# A nanobody against the pneumococcal protein SP70585_0254

The target, UPF0473 protein SP70585_0254 from Streptococcus pneumoniae: MSHDHNHDHEERELITLVDEQGNETLFEILLTIDGKEEFGKNYVLLVPVNAEEDEDGQVEIQAYSFIENEDGTEGELQPIPEDSEDEWNMIEEVFNSFMEE

The starting nanobody: QVQLQESGGGLVQAGGSLRLSCAASGYTPNINDMGWYRQAPGKEREFVAAIYKDGSTKYADSVKGRFTISRDNAKNTVYLQMNSLKPEDTAVYYCAASQLSSSILTYYWGQGTQVTVSS

The predicted pose of the binder on its target:
Amino acid sequence: MSHDHNHDHEERELITLVDEQGNETLFEILLTIDGKEEFGKNYVLLVPVNAEEDEDGQVEIQAYSFIENEDGTEGELQPIPEDSEDEWNMIEEVFNSFMEE
Amino acid sequence: QVQLQESGGGLVQAGGSLRLSCAASGYTPNINDMGWYRQAPGKEREFVAAIYKDGSTKYADSVKGRFTISRDNAKNTVYLQMNSLKPEDTAVYYCAASQLSSSILTYYWGQGTQVTVSS
């Protein structure tokens, strides 16, 4: 059989974020970034699973930081300060490199 | 909300040049990354070039040495100077910009401008 069944079984990594009202939104983990050496934390970029680019072409990409727990599991996602220019520049460079592929 | 408007596309002979412009309007504080993507018929959209707030740039390998990206932060406008154009550069060129608010990076795309390179 062809490889096309594997699209339904792609290794998509998914996460659910819950807002203060209890609304759940399913996100795909687009990529993770190892920032431990430079920033002491890791990063994850998320895109909503059912987001469709509308006629205006707007897509929301969310980025969070986290620190690995001692047992190797991922810690809680934390907001990245808006004024942390070095972190955001690094995130966008990695994202643009990812889109090149 | 940010709106992006491309201009400068058109028909050009191979070996020629074009300069694309894209202006961001609407609610534009904290525009970080600006750049260009392109999509040829039947292909997926691909990265072309980006310029960051600090002026640093990144290019796809296929356009390095031929394309130059620049920006005017005061006007929230990005430019793409395309030299030594090839038929393979034929595509719709989309302006893109990122806007940061809190931990949310919103990525906006324009409607695109057609570039056609004839042999």
């Amino acid at each position: 059989m062809s490889h096309d069944h594997n699209h339904d079984h792609e290794e998509r990594e998914l996460i659910t974020l819950v807002d203060e009202q209890g609304n759940e939104t399913l996100f795909e983990i687009l990529l993770t970034i190892d920032g431990k050496e430079e920033f002491g934390k890791n990063y994850v970029l998320l895109v909503p699973v059912n987001a469709e680019e509308d006629e205006d072409g707007q897509v929301e990409i969310q980025a969070y930081s986290f620190i690995e727990n001692e047992d190797g599991t991922e810690g809680e996602l934390q907001p990245i300060p808006e004024d942390s220019e070095d972190e955001w520049n690094m995130i966008e460079e990695v994202f643009n490199s990812f889109m090149e592929e | 909300q940010v709106q992006l408007q491309e201009s400068g596309g058109g028909l050009v002979q191979a070996g020629g040049s074009l300069r694309l412009s894209c202006a961001a309007s609407g609610y534009t504080p904290n525009i970080n990354d600006m750049g260009w993507y392109r999509q040829a018929p039947g292909k997926e959209r691909e990265f072309v070039a980006a310029i960051y707030k600090d002026g640093s740039t990144k290019y796809a390998d296929s356009v390095k040495g031929r394309f130059t990206i620049s920006r005017d932060n005061a006007k929230n406008t990005v430019y793409l100077q395309m030299n030594s154009l090839k038929p393979e550069d034929t595509a719709v060129y989309y302006c893109a910009a990122s806007q940061l608010s809190s931990s949310i990076l919103t990525y906006y795309w324009g409607q695109g401008t057609q570039v056609t390179v004839s042999s």

The site on the target combines a helix, from W88 to E100, with a short strand and its flanking loops, from D56 to I61. It mixes acidic side chains with hydrophobic ones. Numbering is sequential along each chain and follows no antibody scheme. All structures and outcomes here are computed, and none is measured.

## The three CDR loops

Each step modifies the parent sequence, meaning the best design so far. Step 1 is Y to R at position 59, in CDR2. The starting nanobody has no reliable placement on the target, so the tyrosine's contacts are unknown. Of the parent sequence and the variant, neither is predicted to bind better. The arginine variant cannot be placed either, and we set it aside.

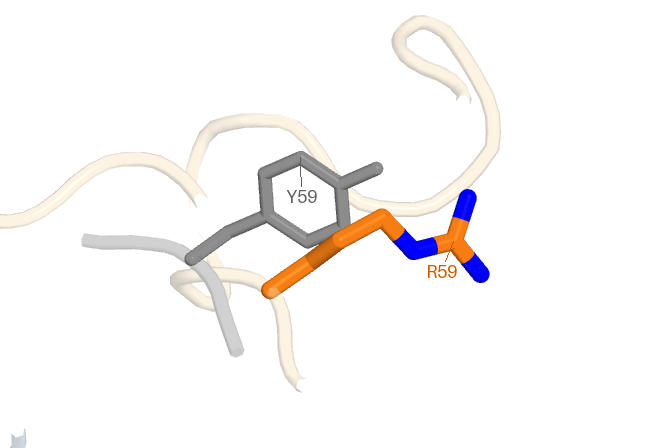
Y to R at position 59, with no target residue near enough to draw; close-ups show old side chains in gray, new ones in orange and target residues in blue. Only one of the repeated predictions is pictured each time, with dashes for its possible hydrogen bonds; the description keeps to bonds found in a majority of the models.

Step 2 combines Y to R at position 52 and K to N at 58, in CDR2, with I to V at 104 and T to Q at 106, in CDR3. These substitutions are expected to lower affinity. With no dependable structure before or after, we cannot say why, and the parent sequence stands.

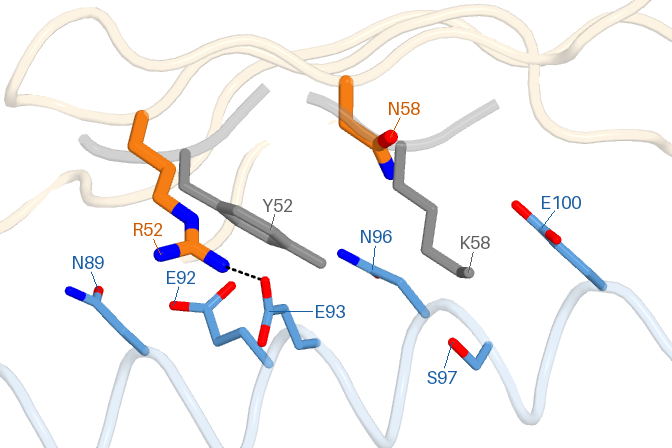
Y to R at position 52 and K to N at 58, with target E92, E93, N96 and E100.

Step 3 makes N to R at position 30 in CDR1, K to H at 53 in CDR2, and L to F at 100 and S to F at 103 in CDR3. With these introduced, the modelled complex is about as stable as before. The binding mode remains unresolved, and none is kept.

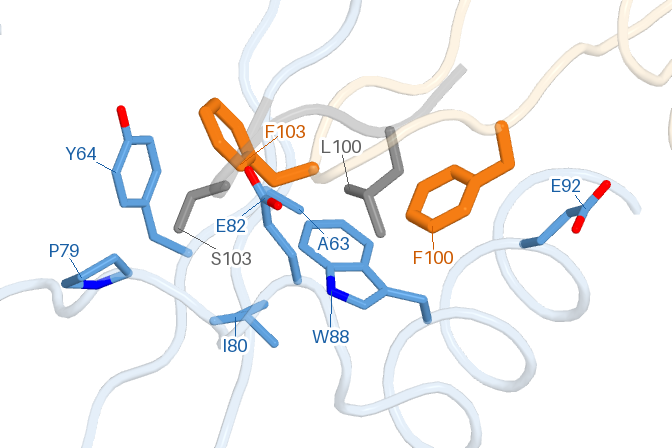
S to F at position 103 and L to F at 100, with target I80, E82, W88 and E92.

Step 4 again spans all three loops: D to T at position 33, K to W at 53, I to P at 104 and Y to L at 107. The prediction is that binding will weaken. There are still no trustworthy contacts to interpret, and the set is dropped.

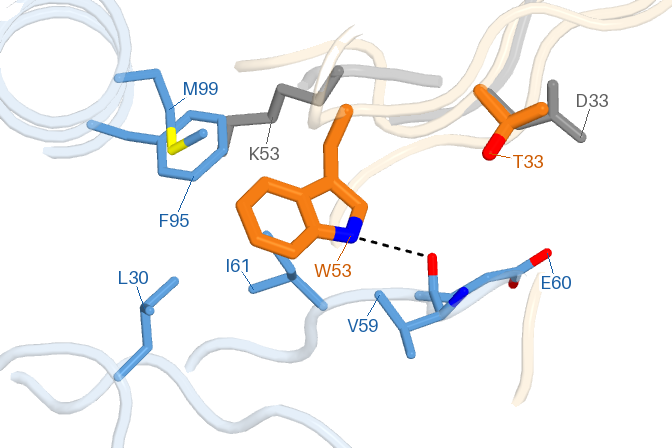
K to W at position 53 and D to T at 33, with the old binder laid onto the new pose beside target V59, I61, F95 and M99.

## CDR3 and CDR1

Step 5 takes Y to L at position 107 alone, in CDR3, where the tyrosine has no assignable partner. This should make predicted binding far tighter, and the variant becomes the parent sequence. The nanobody now has a defined position: its L107 forms a backbone hydrogen bond with the backbone of target V59 and rests against target M99. Leucine probably fits between strand and helix where the larger tyrosine cannot. Its companions in step 4 apparently mask this benefit.

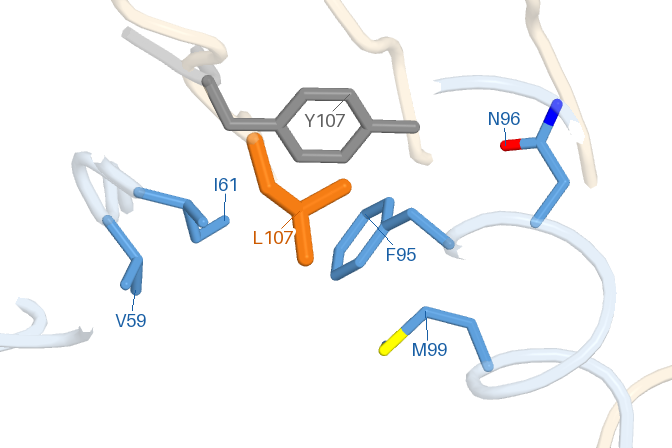
Y to L at position 107, with target V59, I61, F95 and M99.

Step 6 makes D to T at position 33, S to T at 98, S to G at 103 and I to Q at 104. In the parent sequence, D33 hydrogen-bonds to target N96 but lies near the like charge of target E92, and S98 has no steady partner. Binder S103 bonds to the target's I80 backbone and leans on its W88, while binder I104 lies against target E60. The predicted verdict is far better, and all four are carried forward.

The new T33 keeps the bond to target N96 without the charge, plausibly relieving repulsion. Binder T98 grazes the helix, G103 brushes target E82 and W88, and Q104 bonds to the backbone of target I61. No single substitution can be given the credit.

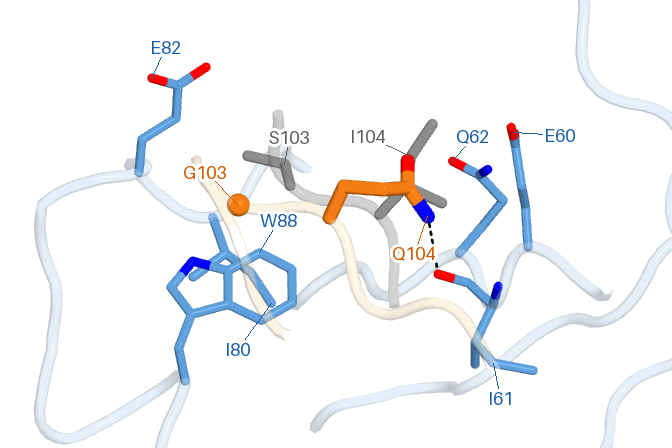
S to G at position 103 and I to Q at 104, with target E60, I61, I80, E82 and W88.

Step 7 is N to G at position 30, a CDR1 residue with no lasting target contact. Neither version is the better predicted binder, so the parent sequence stays. Glycine makes no contact either, which probably explains the indifference.

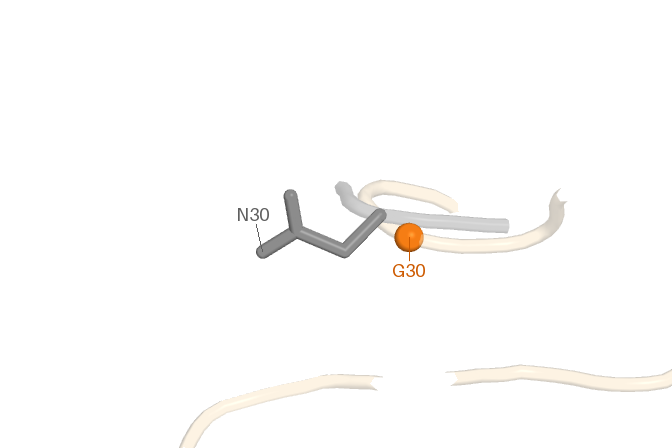
N to G at position 30, with no target residue near enough to draw.

Step 8 joins N to G at position 30 with P to E at 29, K to L at 53 and S to L at 101. None of the old residues steadily touches the target. The set is expected to raise affinity slightly, and it is kept. The new residues also stay clear of the target. Elsewhere, binder T98 gains a hydrogen bond to target N96 while binder Q104 loses its bond to target I61, so the contacts offer no clear explanation.

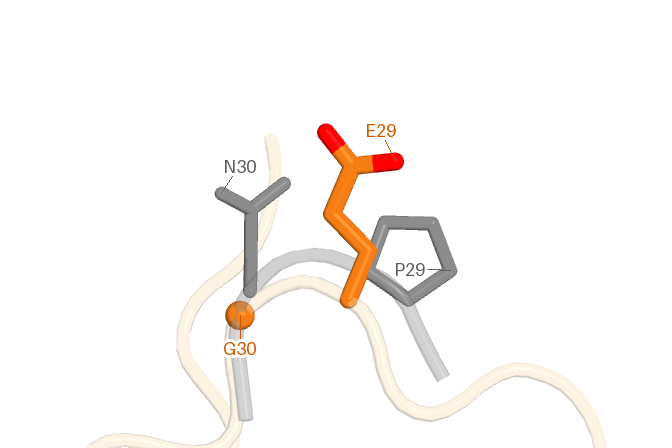
P to E at position 29 and N to G at 30, with no target residue within drawing range.

Step 9 is Q to K at position 104, where glutamine only skims target E60 and I61. With lysine introduced, the modelled complex is essentially no tighter or weaker, and glutamine stays. The lysine lies against target E60 without forming a salt bridge, so its charge seems to buy little.

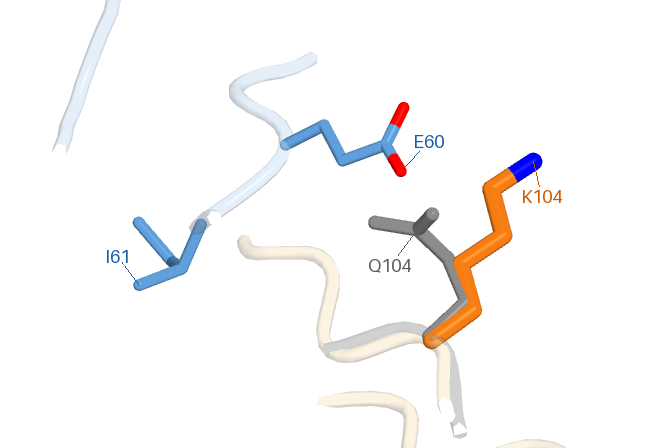
Q to K at position 104, with target E60 and I61.

Step 10 makes T to D at position 33, T to S at 98, G to S at 103 and L to Y at 107. Both threonines hydrogen-bond to target N96, the glycine lightly touches target E82 and W88, and the leucine engages target V59 and F95. Binding is predicted to weaken greatly, and the set is rejected. The nanobody loses its defined placement. Step 5 makes the tyrosine a suspect, though the restored negative charge and the serines may contribute.

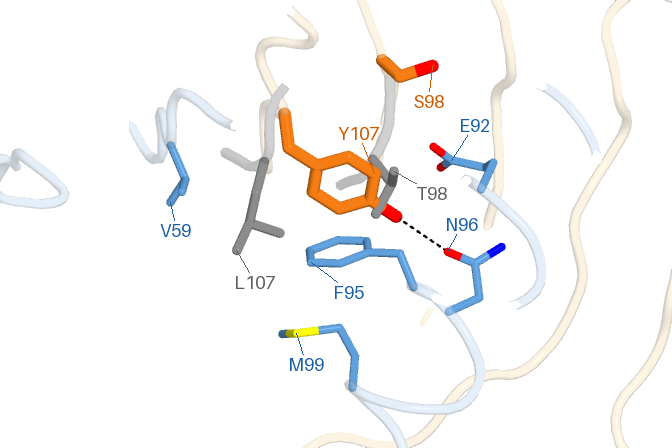
L to Y at position 107 and T to S at 98, with target V59, E92, F95, N96 and M99.

## CDR2 and CDR3 along the helix and strand

Step 11 makes Y to K at position 52, L to R at 53, S to I at 56 and Q to A at 104. Of the old residues, only Y52 has substantial contact, lying against target E100 and hydrogen-bonding to it. These substitutions should make little difference to predicted binding, and they are not kept. None of the new residues holds the target, and the salt bridge from binder K58 to target E100 disappears. Either those contacts are dispensable or gains elsewhere compensate, such as a bond from binder Y37 to the target's M99 backbone.

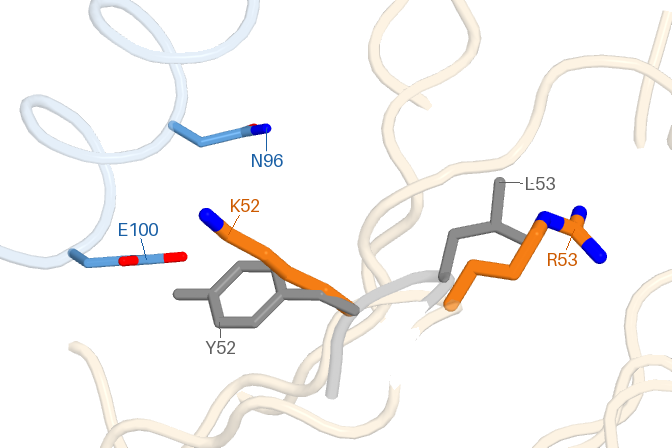
Y to K at position 52 and L to R at 53, with target N96 and E100.

Step 12 is L to M at position 105. This CDR3 leucine pairs its backbone with target I61 and nestles among target I61, E92 and F95. The computed verdict is worse, so leucine stays. Methionine keeps the same partners, but binder T106 loses its packing against target Q58, as does binder L107 against target F95. The longer, unbranched chain may unsettle its neighbours.

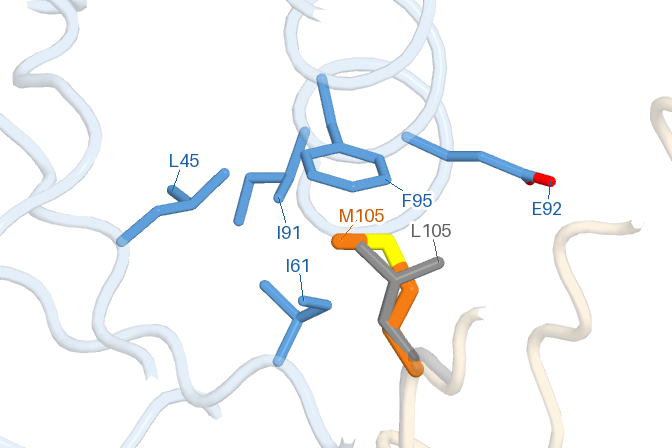
L to M at position 105, with target I61, I91, E92 and F95.

Step 13 makes E to F at position 29, Y to K at 52, L to S at 53 and Q to A at 104. Again the main contact involved is the tyrosine's with target E100. Neither design is the stronger predicted binder, and the parent sequence remains. The new K52 just reaches target E93, and the other three make no steady contact. Binder A50 now meets target E100, perhaps offsetting the contacts lost there.

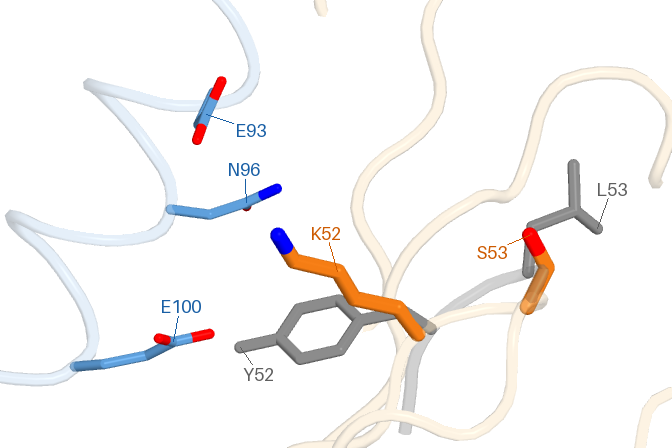
Y to K at position 52 and L to S at 53, with target E93, N96 and E100.

Step 14 replaces the same tyrosine beside target E100, combining Y to K at position 52, L to R at 53, L to A at 101 and Q to A at 104. This is expected to leave affinity intact, and the parent sequence is retained. Binder K52 now forms a salt bridge with target E93, but binder K58 loses its bridge to target E100 and binder N32 lets go of target E92. The exchange looks roughly even.

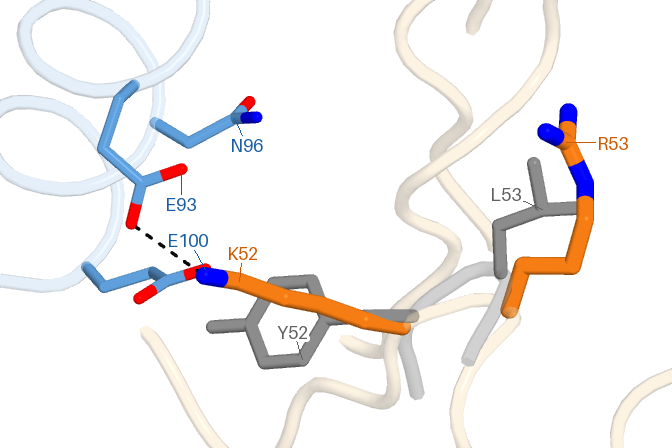
Y to K at position 52 and L to R at 53, with target E93, N96 and E100.

## Around target E92 and W88

Step 15 is N to Y at position 32, in CDR1, where asparagine sits against target E92 and hydrogen-bonds to it. With tyrosine introduced, the modelled complex is weaker, so asparagine stays. The ring only grazes that glutamate, suggesting that a short polar side chain is better placed to make the bond.

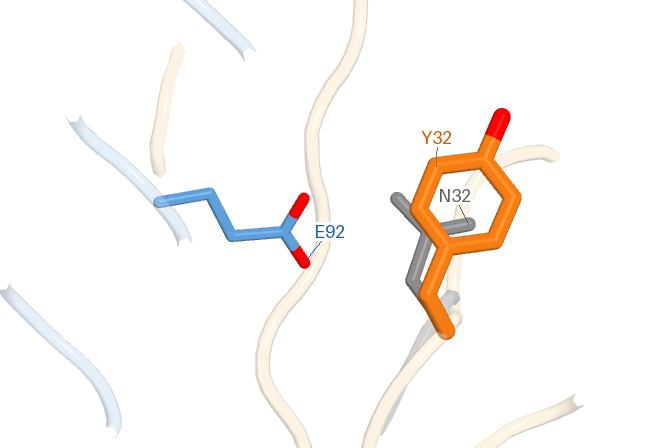
N to Y at position 32, with target E92.

Step 16 is G to L at position 103, where CDR3 passes lightly over target E82 and W88. Binding is predicted to weaken sharply, and glycine is retained. The variant has no reliable placement, so there are no contacts to read. Leucine may crowd the target, or disfavor a turn that glycine makes easily.

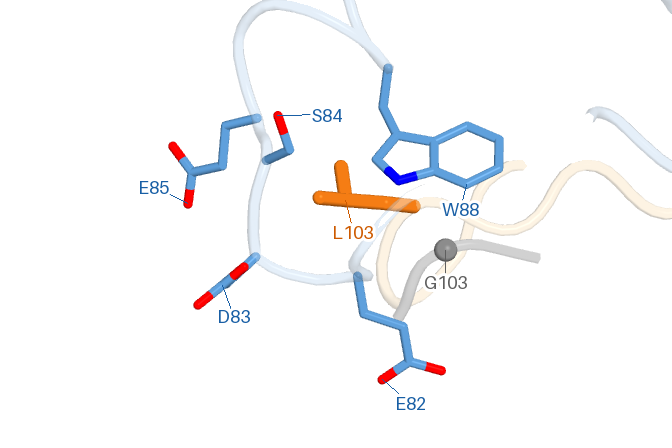
G to L at position 103, with target E82, E85 and W88.

## The interface as a whole

The best design is the one from step 8, predicted to bind far better than the start: QVQLQESGGGLVQAGGSLRLSCAASGYTEGINTMGWYRQAPGKEREFVAAIYLDGSTKYADSVKGRFTISRDNAKNTVYLQMNSLKPEDTAVYYCAATQLLSGQLTLYWGQGTQVTVSS

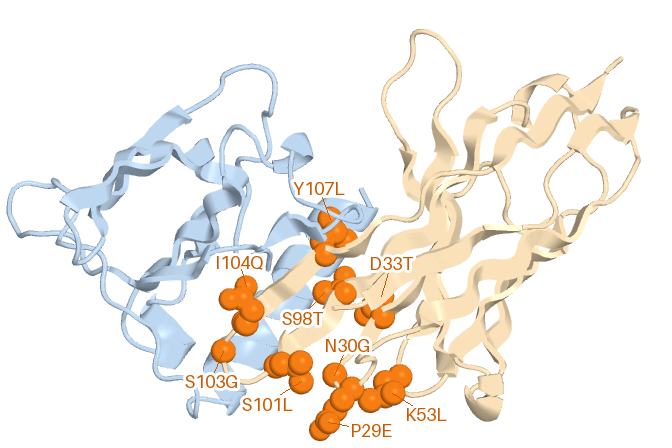
The final complex, with the target in pale blue, the binder in pale orange and side chains that differ from the start as orange spheres.

The predictions favor a binder that pairs backbone to backbone along the target strand, with its L105, L107 and W109 meeting target I61, V59 and G57. Their hydrophobic side chains cover target F95 and M99. Leucine is preferred to tyrosine at 107 and to methionine at 105. Against target E92 and N96, the favored design uses small, neutral hydrogen-bonding residues, namely N32, T33 and T98, although neither threonine is tested alone. Beside target W88, it has leucine at 100 and glycine at 103.

Binder positions 29, 30, 53, 56, 101 and 104 appear tolerant, and even the contact from binder Y52 to target E100 can be traded away. The predictions argue against bulk at 32 or 103, against tyrosine at 107 and, less directly, against a negative charge at 33 facing the acidic helix.